# Substitutions in a nanobody directed at an HPr family phosphocarrier

The starting design was a 120-residue nanobody (VHH) modelled against an HPr family phosphocarrier from Bacillota. All structures and binding outcomes were computed, and none was tested experimentally.

Target sequence: MIVRELEVLNELGFHSRVACRITRSAGEFQSSVHVKKNGQSFDLKNVTGVMMANAKHGDVVTVEIEGPDEEAAAAAMEKLFAEKFGER

Starting design: QVQLQESGGGLVQAGGSLRLSCAASGSLSSILATGWYRQAPGKQRELVAHSFLGINSNYADSVKGRFTISRDNAKNTVYLQMNSLKPEDTAVYYCNAETLRPGNTLEEYWGQGTQVTVSS

Folding the sequences together gives this model.
């Protein structure tokens, strides 16, 4: 299992189009990908899960990745967050 | 099918307020998310306010604290309350609604837009 602390750098945070981008990227991997926030776990392979996480600009979220391709999945998540999900 | 119609735009002086309305022809109770976008001349359309299930709201930094998205399910209407308006807020404002389709895809519905002009 890989654990990453990732900052939400885009101005609008986790909104629906960002949720689609996250789920598309996470869905390319067999590993599970979850955000832990306030004692809850949110599945990043599900648009509703991403939206329920409700991460805002400046939030640091704990991302847990576990599975056979977890290193590639973690690198993909790090890149996606660093690129602001293609937004400002 | 959901059809959206905006109203409430117009000319207002800087510091003023407007409330935009977006009437839906279908039930908003089946809508996953609603949002307001704006497009100024020569600019890309940008999301300014987004609401997930009426429980979470996100705002662009340029409007945070001044704009509030809300909805009234009984009237099947989405609102954007715009306070402390600035000339930079001048744009066509579009209402957006989204349903979730199988495969984590969004089906989006758009209004025709309403012009907001803020004079200095």

Numbering is sequential along each chain and follows no antibody scheme. The binder's CDR2 lay across target His15, Ser16, Met51, Met52 and Asn54. Its CDR3 met target Val47 and the helix bearing Ser16, Arg17, Cys20 and Thr23, while its framework reached target Glu11, Leu12, His15 and Arg88. Each trial was compared with the parent sequence, the best design up to that point.

## Trial 1: S57A/N104D/T105Y

With S57A/N104D/T105Y, the binder ended up weaker in the prediction. In CDR3, Asp104 kept Asn104's hold on target Val47 but lost Thr23 and the Lys45 backbone, while Tyr105 only grazed target Arg24. Ala57 preserved the backbone hydrogen bond to target Lys56.

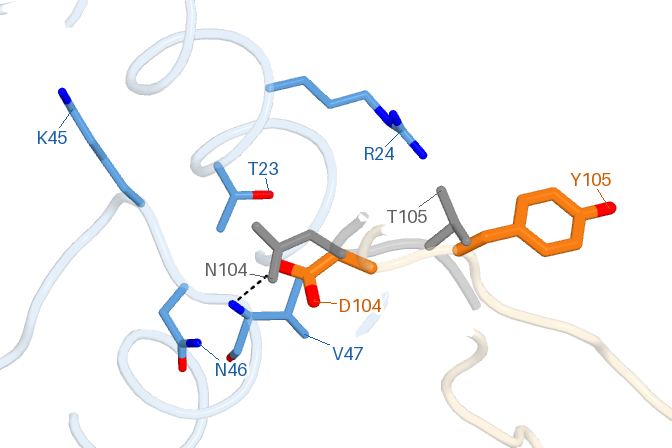
N104D/T105Y near target Thr23, Arg24, Lys45 and Val47, with old side chains gray, new ones orange and target residues blue. Throughout, dashed lines are the polar contacts of just the one model drawn; the text follows the consensus of the predictions, so the two can differ.

## Trial 2: F52P/L106V

In this binder, F52P/L106V sharply reduced predicted binding. Phe52 had rested on target Met51 and Met52, and Leu106 on target Ser16 and Cys20. The variant could not be placed reliably, so its contacts offered no explanation.

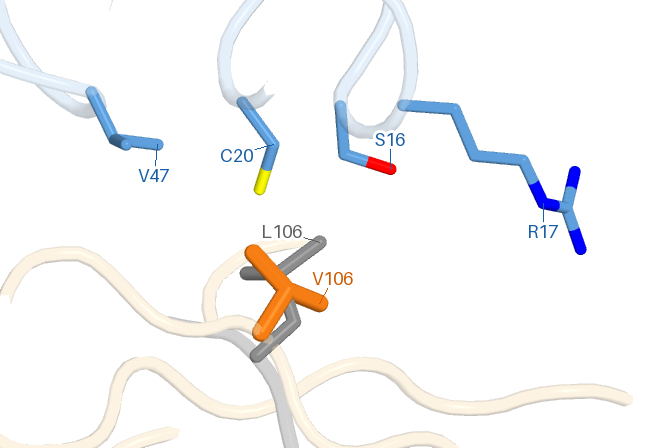
L106V beside target Ser16, Arg17, Cys20 and Val47.

## Trial 3: F52G/E108D

According to the model, F52G/E108D likely enhanced binding. Gly52 scarcely reached target Met51, but binder Leu32 (CDR1) now contacted that methionine, and binder Leu53 settled against it and target Thr48. Removing the ring may have made room for these leucines, although binder Asn56, Asn58 and Asn104 lost some contacts. Asp108 kept the salt bridge to target Arg17. Both substitutions were carried forward.

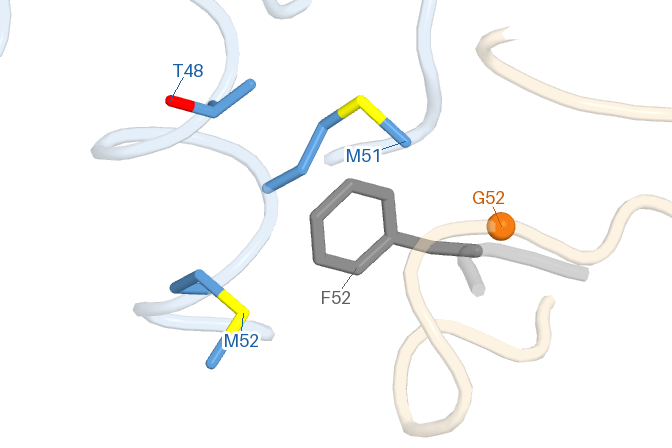
F52G beside target Thr48, Met51 and Met52.

## Trial 4: H50M/N56H/D108M

Introducing H50M/N56H/D108M gave a much weaker predicted binder. Met50 lost His50's hydrogen bonds to target Ser16, and uncharged Met108 gave up the salt bridge to target Arg17. His56 still reached target Met51 and Asn54, but without Asn56's bonds to the target backbone. The combined loss of polar pairing probably mattered.

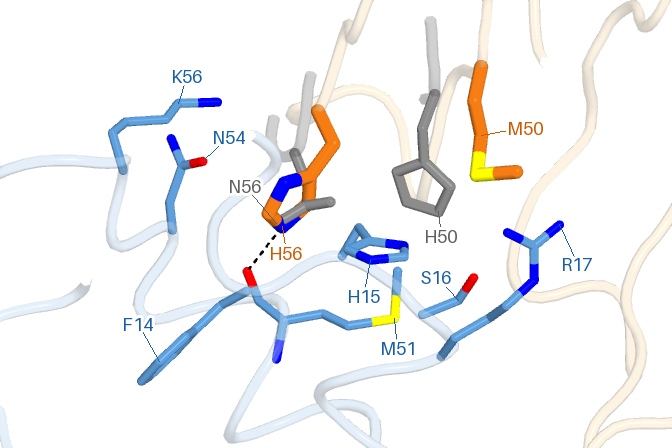
H50M/N56H near target His15, Ser16, Met51 and Asn54.

## Trial 5: S57T/N58I/N104D

S57T/N58I/N104D greatly reduced modelled binding. Ile58 remained against target Leu12 and His15 but could not supply Asn58's hydrogen bond to target Lys56, although Thr57 kept its own backbone bond. Asp104 gained hydrogen bonds to target Thr23 and Arg24, whereas framework Glu46 lost its salt bridge to target Arg88.

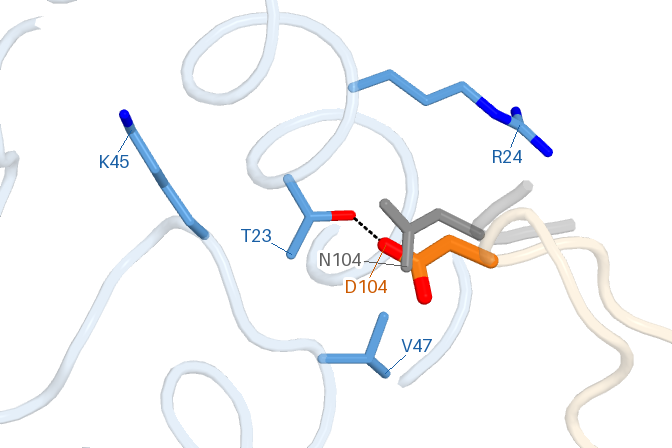
N104D beside target Thr23, Arg24, Lys45 and Val47.

## Trial 6: I55T/Y59W/E98Q

The model indicated that I55T/Y59W/E98Q likely diminished binding. The smaller, polar Thr55 lost Ile55's contacts with target Met52 and Asn54. Neutral Gln98 still bonded to target Ser16 but forfeited the salt bridge to Arg17. Trp59, like the tyrosine before it, stayed peripheral.

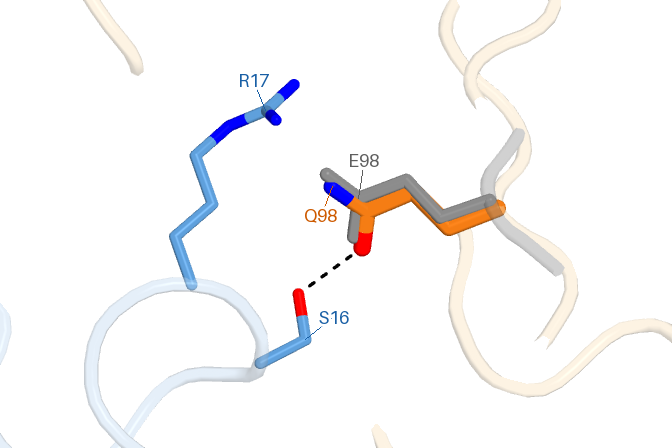
E98Q beside target Ser16 and Arg17.

## Trial 7: N56F/N104L/D108F

With N56F/N104L/D108F, the binder was predicted to be far weaker. Phe56 traded hydrogen bonds for packing across target Met51, Met52 and Asn54, and Leu104 shifted from target Val47 toward Arg24. Phe108 made no lasting contact, removing a salt bridge to target Arg17 that may have been important.

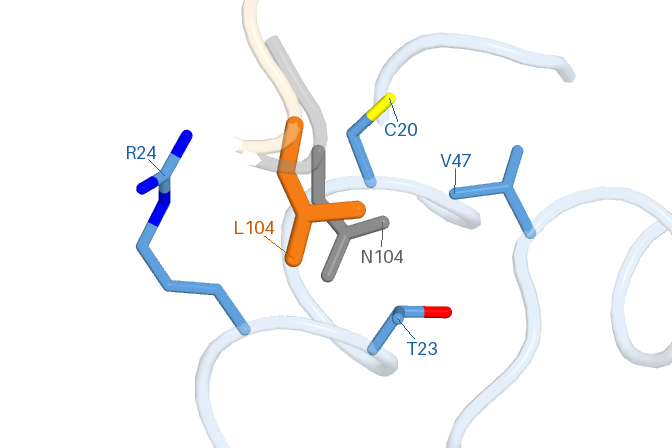
N104L beside target Cys20, Thr23, Arg24 and Val47.

## Trial 8: L53F/N56S

In this background, L53F/N56S markedly reduced predicted binding. Phe53 covered the same target residues as leucine: Thr48, Met51 and Met52. Ser56, perhaps too short, lost Asn56's hydrogen bonds and only brushed target Asn54. Binder Asn58 also let go of target His15 and Lys56.

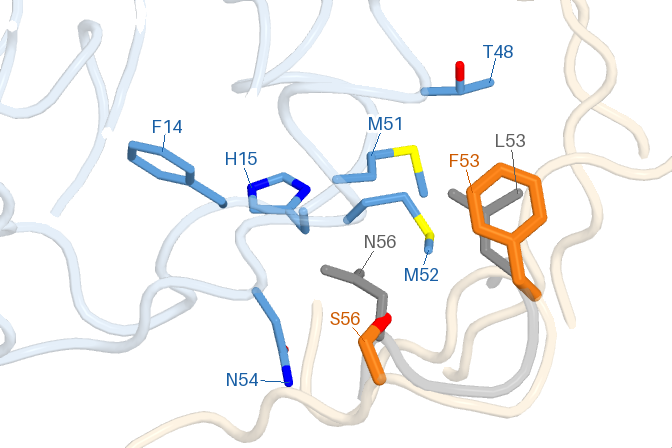
L53F/N56S near target Thr48, Met51, Met52 and Asn54.

## Trial 9: N56L/N104D

By the model's account, N56L/N104D likely enhanced binding. Leu56 exchanged hydrogen bonds for packing against target Met51, Met52 and Asn54, a plausible fit for a nonpolar side chain beside methionines. Asp104 hydrogen-bonded to target Thr23 and stayed on Val47. Neither contribution was isolated, and both substitutions were carried forward.

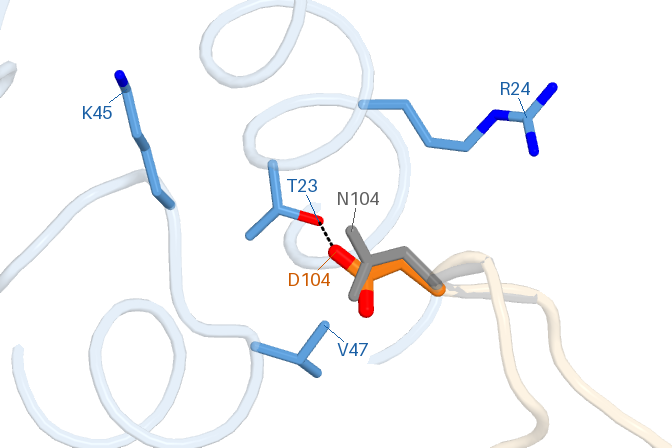
N104D beside target Thr23, Arg24, Lys45 and Val47.

## Trial 10: G52F/L53M/D104N

Introducing G52F/L53M/D104N left a far weaker binder in the model. The restored Phe52 occupied target Thr48, Met51 and Met52, which Leu53 had covered, while Met53 found no stable partner. Binder Leu32 and Leu56 lost target Met51, suggesting crowding. Asn104 bonded to the target Lys45 backbone instead of Thr23.

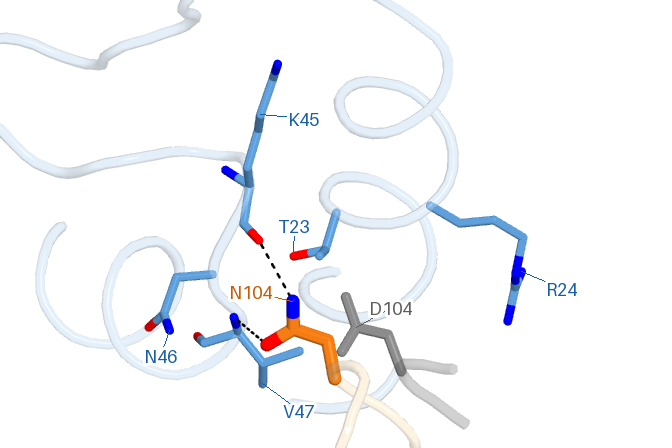
D104N near target Thr23, Arg24, Lys45 and Val47.

## Trial 11: S57A/T105Y

S57A/T105Y left predicted binding essentially unaltered. Ala57 retained the hydrogen bond to target Lys56, which used the binder's backbone and needed no hydroxyl. Tyr105 lay against target Arg24, which threonine had only skimmed, without evident benefit. The parent sequence was kept.

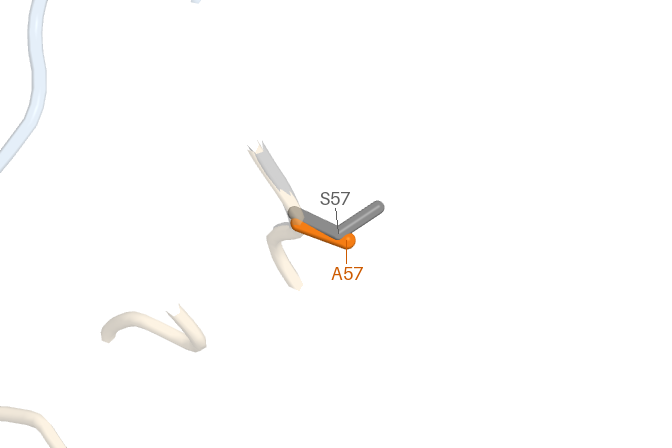
S57A, with no target residue close enough to be drawn.

## Trial 12: I55L/L56N

The model suggested that I55L/L56N likely diminished binding. Leu55 failed to keep Ile55's contact with target Met52, and Asn56 hydrogen-bonded to target Asn54 but left both methionines. Thinner coverage of this nonpolar patch probably accounted for the decline.

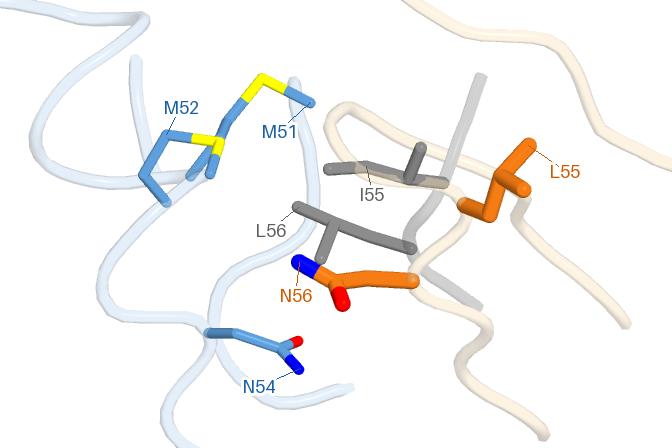
I55L/L56N beside target Met51, Met52 and Asn54.

## Trial 13: L32V/L56M

With L32V/L56M, the binder ended up much weaker in the prediction. Val32 still met target Met51, and Met56 reached the same residues as Leu56, so their own contacts did not explain the drop. Elsewhere, binder Leu53, Ile55 and Asp104 lost target Thr48, Met52 and Thr23, respectively, hinting at altered seating.

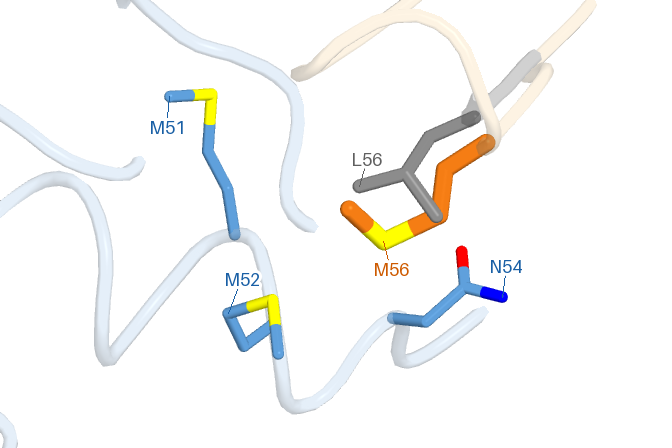
L56M beside target Met51, Met52 and Asn54.

## Trial 14: G52F/D104N

In this binder, G52F/D104N strongly reduced predicted binding. Phe52 took over target Thr48, Met51 and Met52, while binder Leu32 lost Met51 and binder Leu53 lost Thr48 and Met51. The ring thus appeared to compete with the leucines. Asn104 also dropped the hydrogen bond to target Thr23.

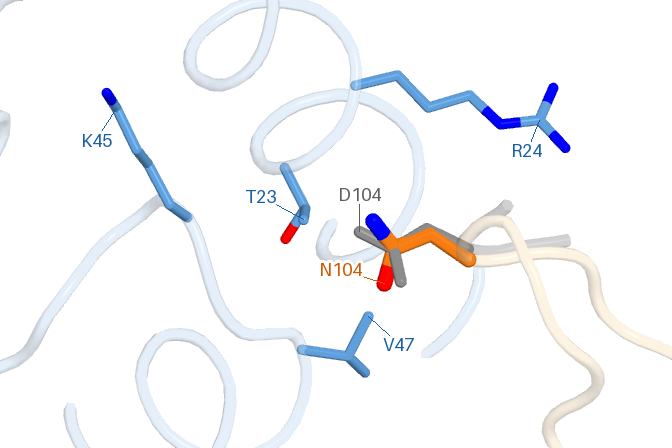
D104N beside target Thr23, Arg24, Lys45 and Val47.

## Trial 15: L53S/N58K

According to the model, L53S/N58K likely diminished binding severely. No dependable binding arrangement emerged. Serine would remove Leu53's nonpolar bulk from the target methionines, and Lys58 would put a positive charge near target Lys56, Asn58's former partner, but both explanations remained conjecture.

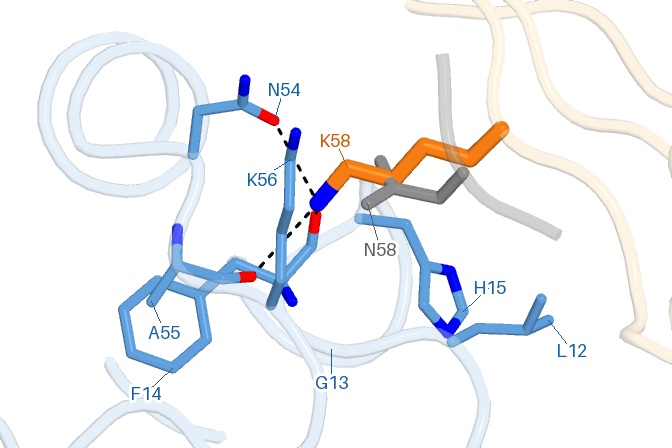
N58K near target Leu12, His15, Asn54 and Lys56.

## Trial 16: R101V/T105Y/E107D

Introducing R101V/T105Y/E107D into CDR3 gave a stronger predicted binder. Tyr105 settled against target Arg24, whereas positions 101 and 107 had no lasting target contact before or after. Since the same tyrosine contact brought no net gain in trial 11, the contacts did not readily explain the improvement. All three substitutions were carried forward.

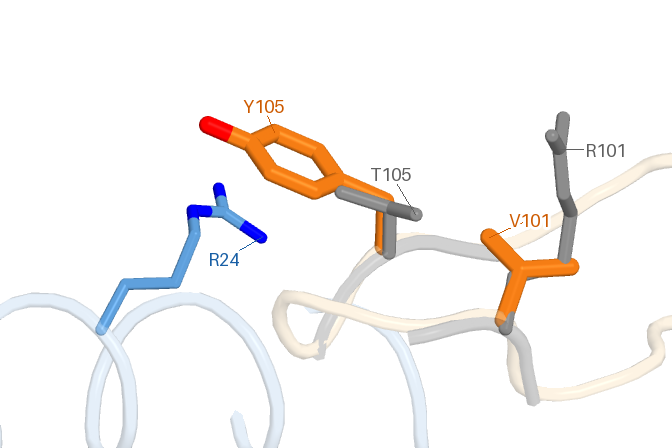
R101V/T105Y with target Arg24.

## Trial 17: G52F/D104N

On the new parent sequence, G52F/D104N greatly reduced modelled binding. Phe52 again took the place of binder Leu32 and Leu53 at target Met51, and of Leu53 at Thr48. Asn104 kept its backbone bond to target Arg24 but lost the hydrogen bond to Thr23. The two effects could not be separated.

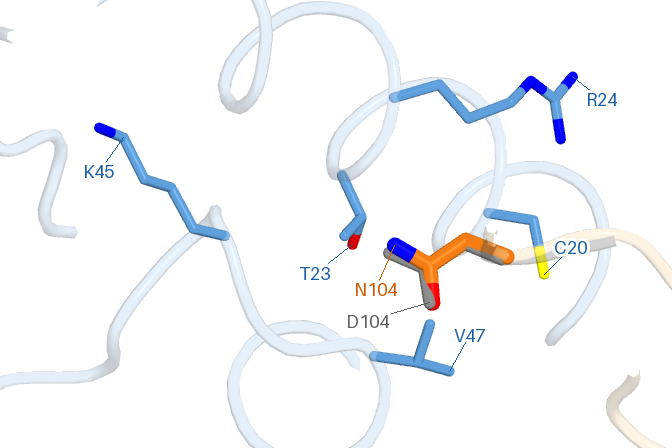
D104N beside target Cys20, Thr23, Arg24, Lys45 and Val47.

## Final design

The best design came from trial 16 and carried F52G/N56L/R101V/N104D/T105Y/E107D/E108D. It was predicted to bind far better than the starting design, with a confidently modelled interface.

Final sequence: QVQLQESGGGLVQAGGSLRLSCAASGSLSSILATGWYRQAPGKQRELVAHSGLGILSNYADSVKGRFTISRDNAKNTVYLQMNSLKPEDTAVYYCNAETLVPGDYLDDYWGQGTQVTVSS

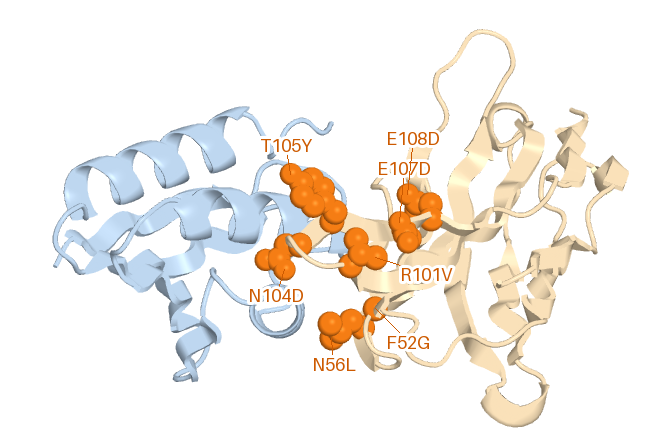
The final complex, with the target pale blue, the binder pale orange and side chains differing from the start as orange spheres.

## What the predictions favored

At target Thr48, Met51 and Met52, the predictions favored an aliphatic cluster of binder Leu32, Leu53, Ile55 and Leu56, with Gly52 apparently leaving it room. Shape seemed to matter, since variants with other nonpolar residues there fared worse.

Around target Ser16 and Arg17, they favored hydrogen bonding from binder His50 and acidic side chains at 98 and 108, with Leu106 alongside. Elsewhere, binder Leu47 covered target Leu12 and His15, Asn58 bonded to target Lys56, and Glu46 paired with target Arg88. Binder Asp104 suited target Thr23 and Val47 in the final background, though it also appeared in less favored designs.

Because substitutions always came in groups, these preferences remain inferences. The predictions argued against restoring a ring at binder position 52, placing small polar residues in the aliphatic cluster, replacing Asn58 with isoleucine or lysine, and removing the negative charges facing target Arg17.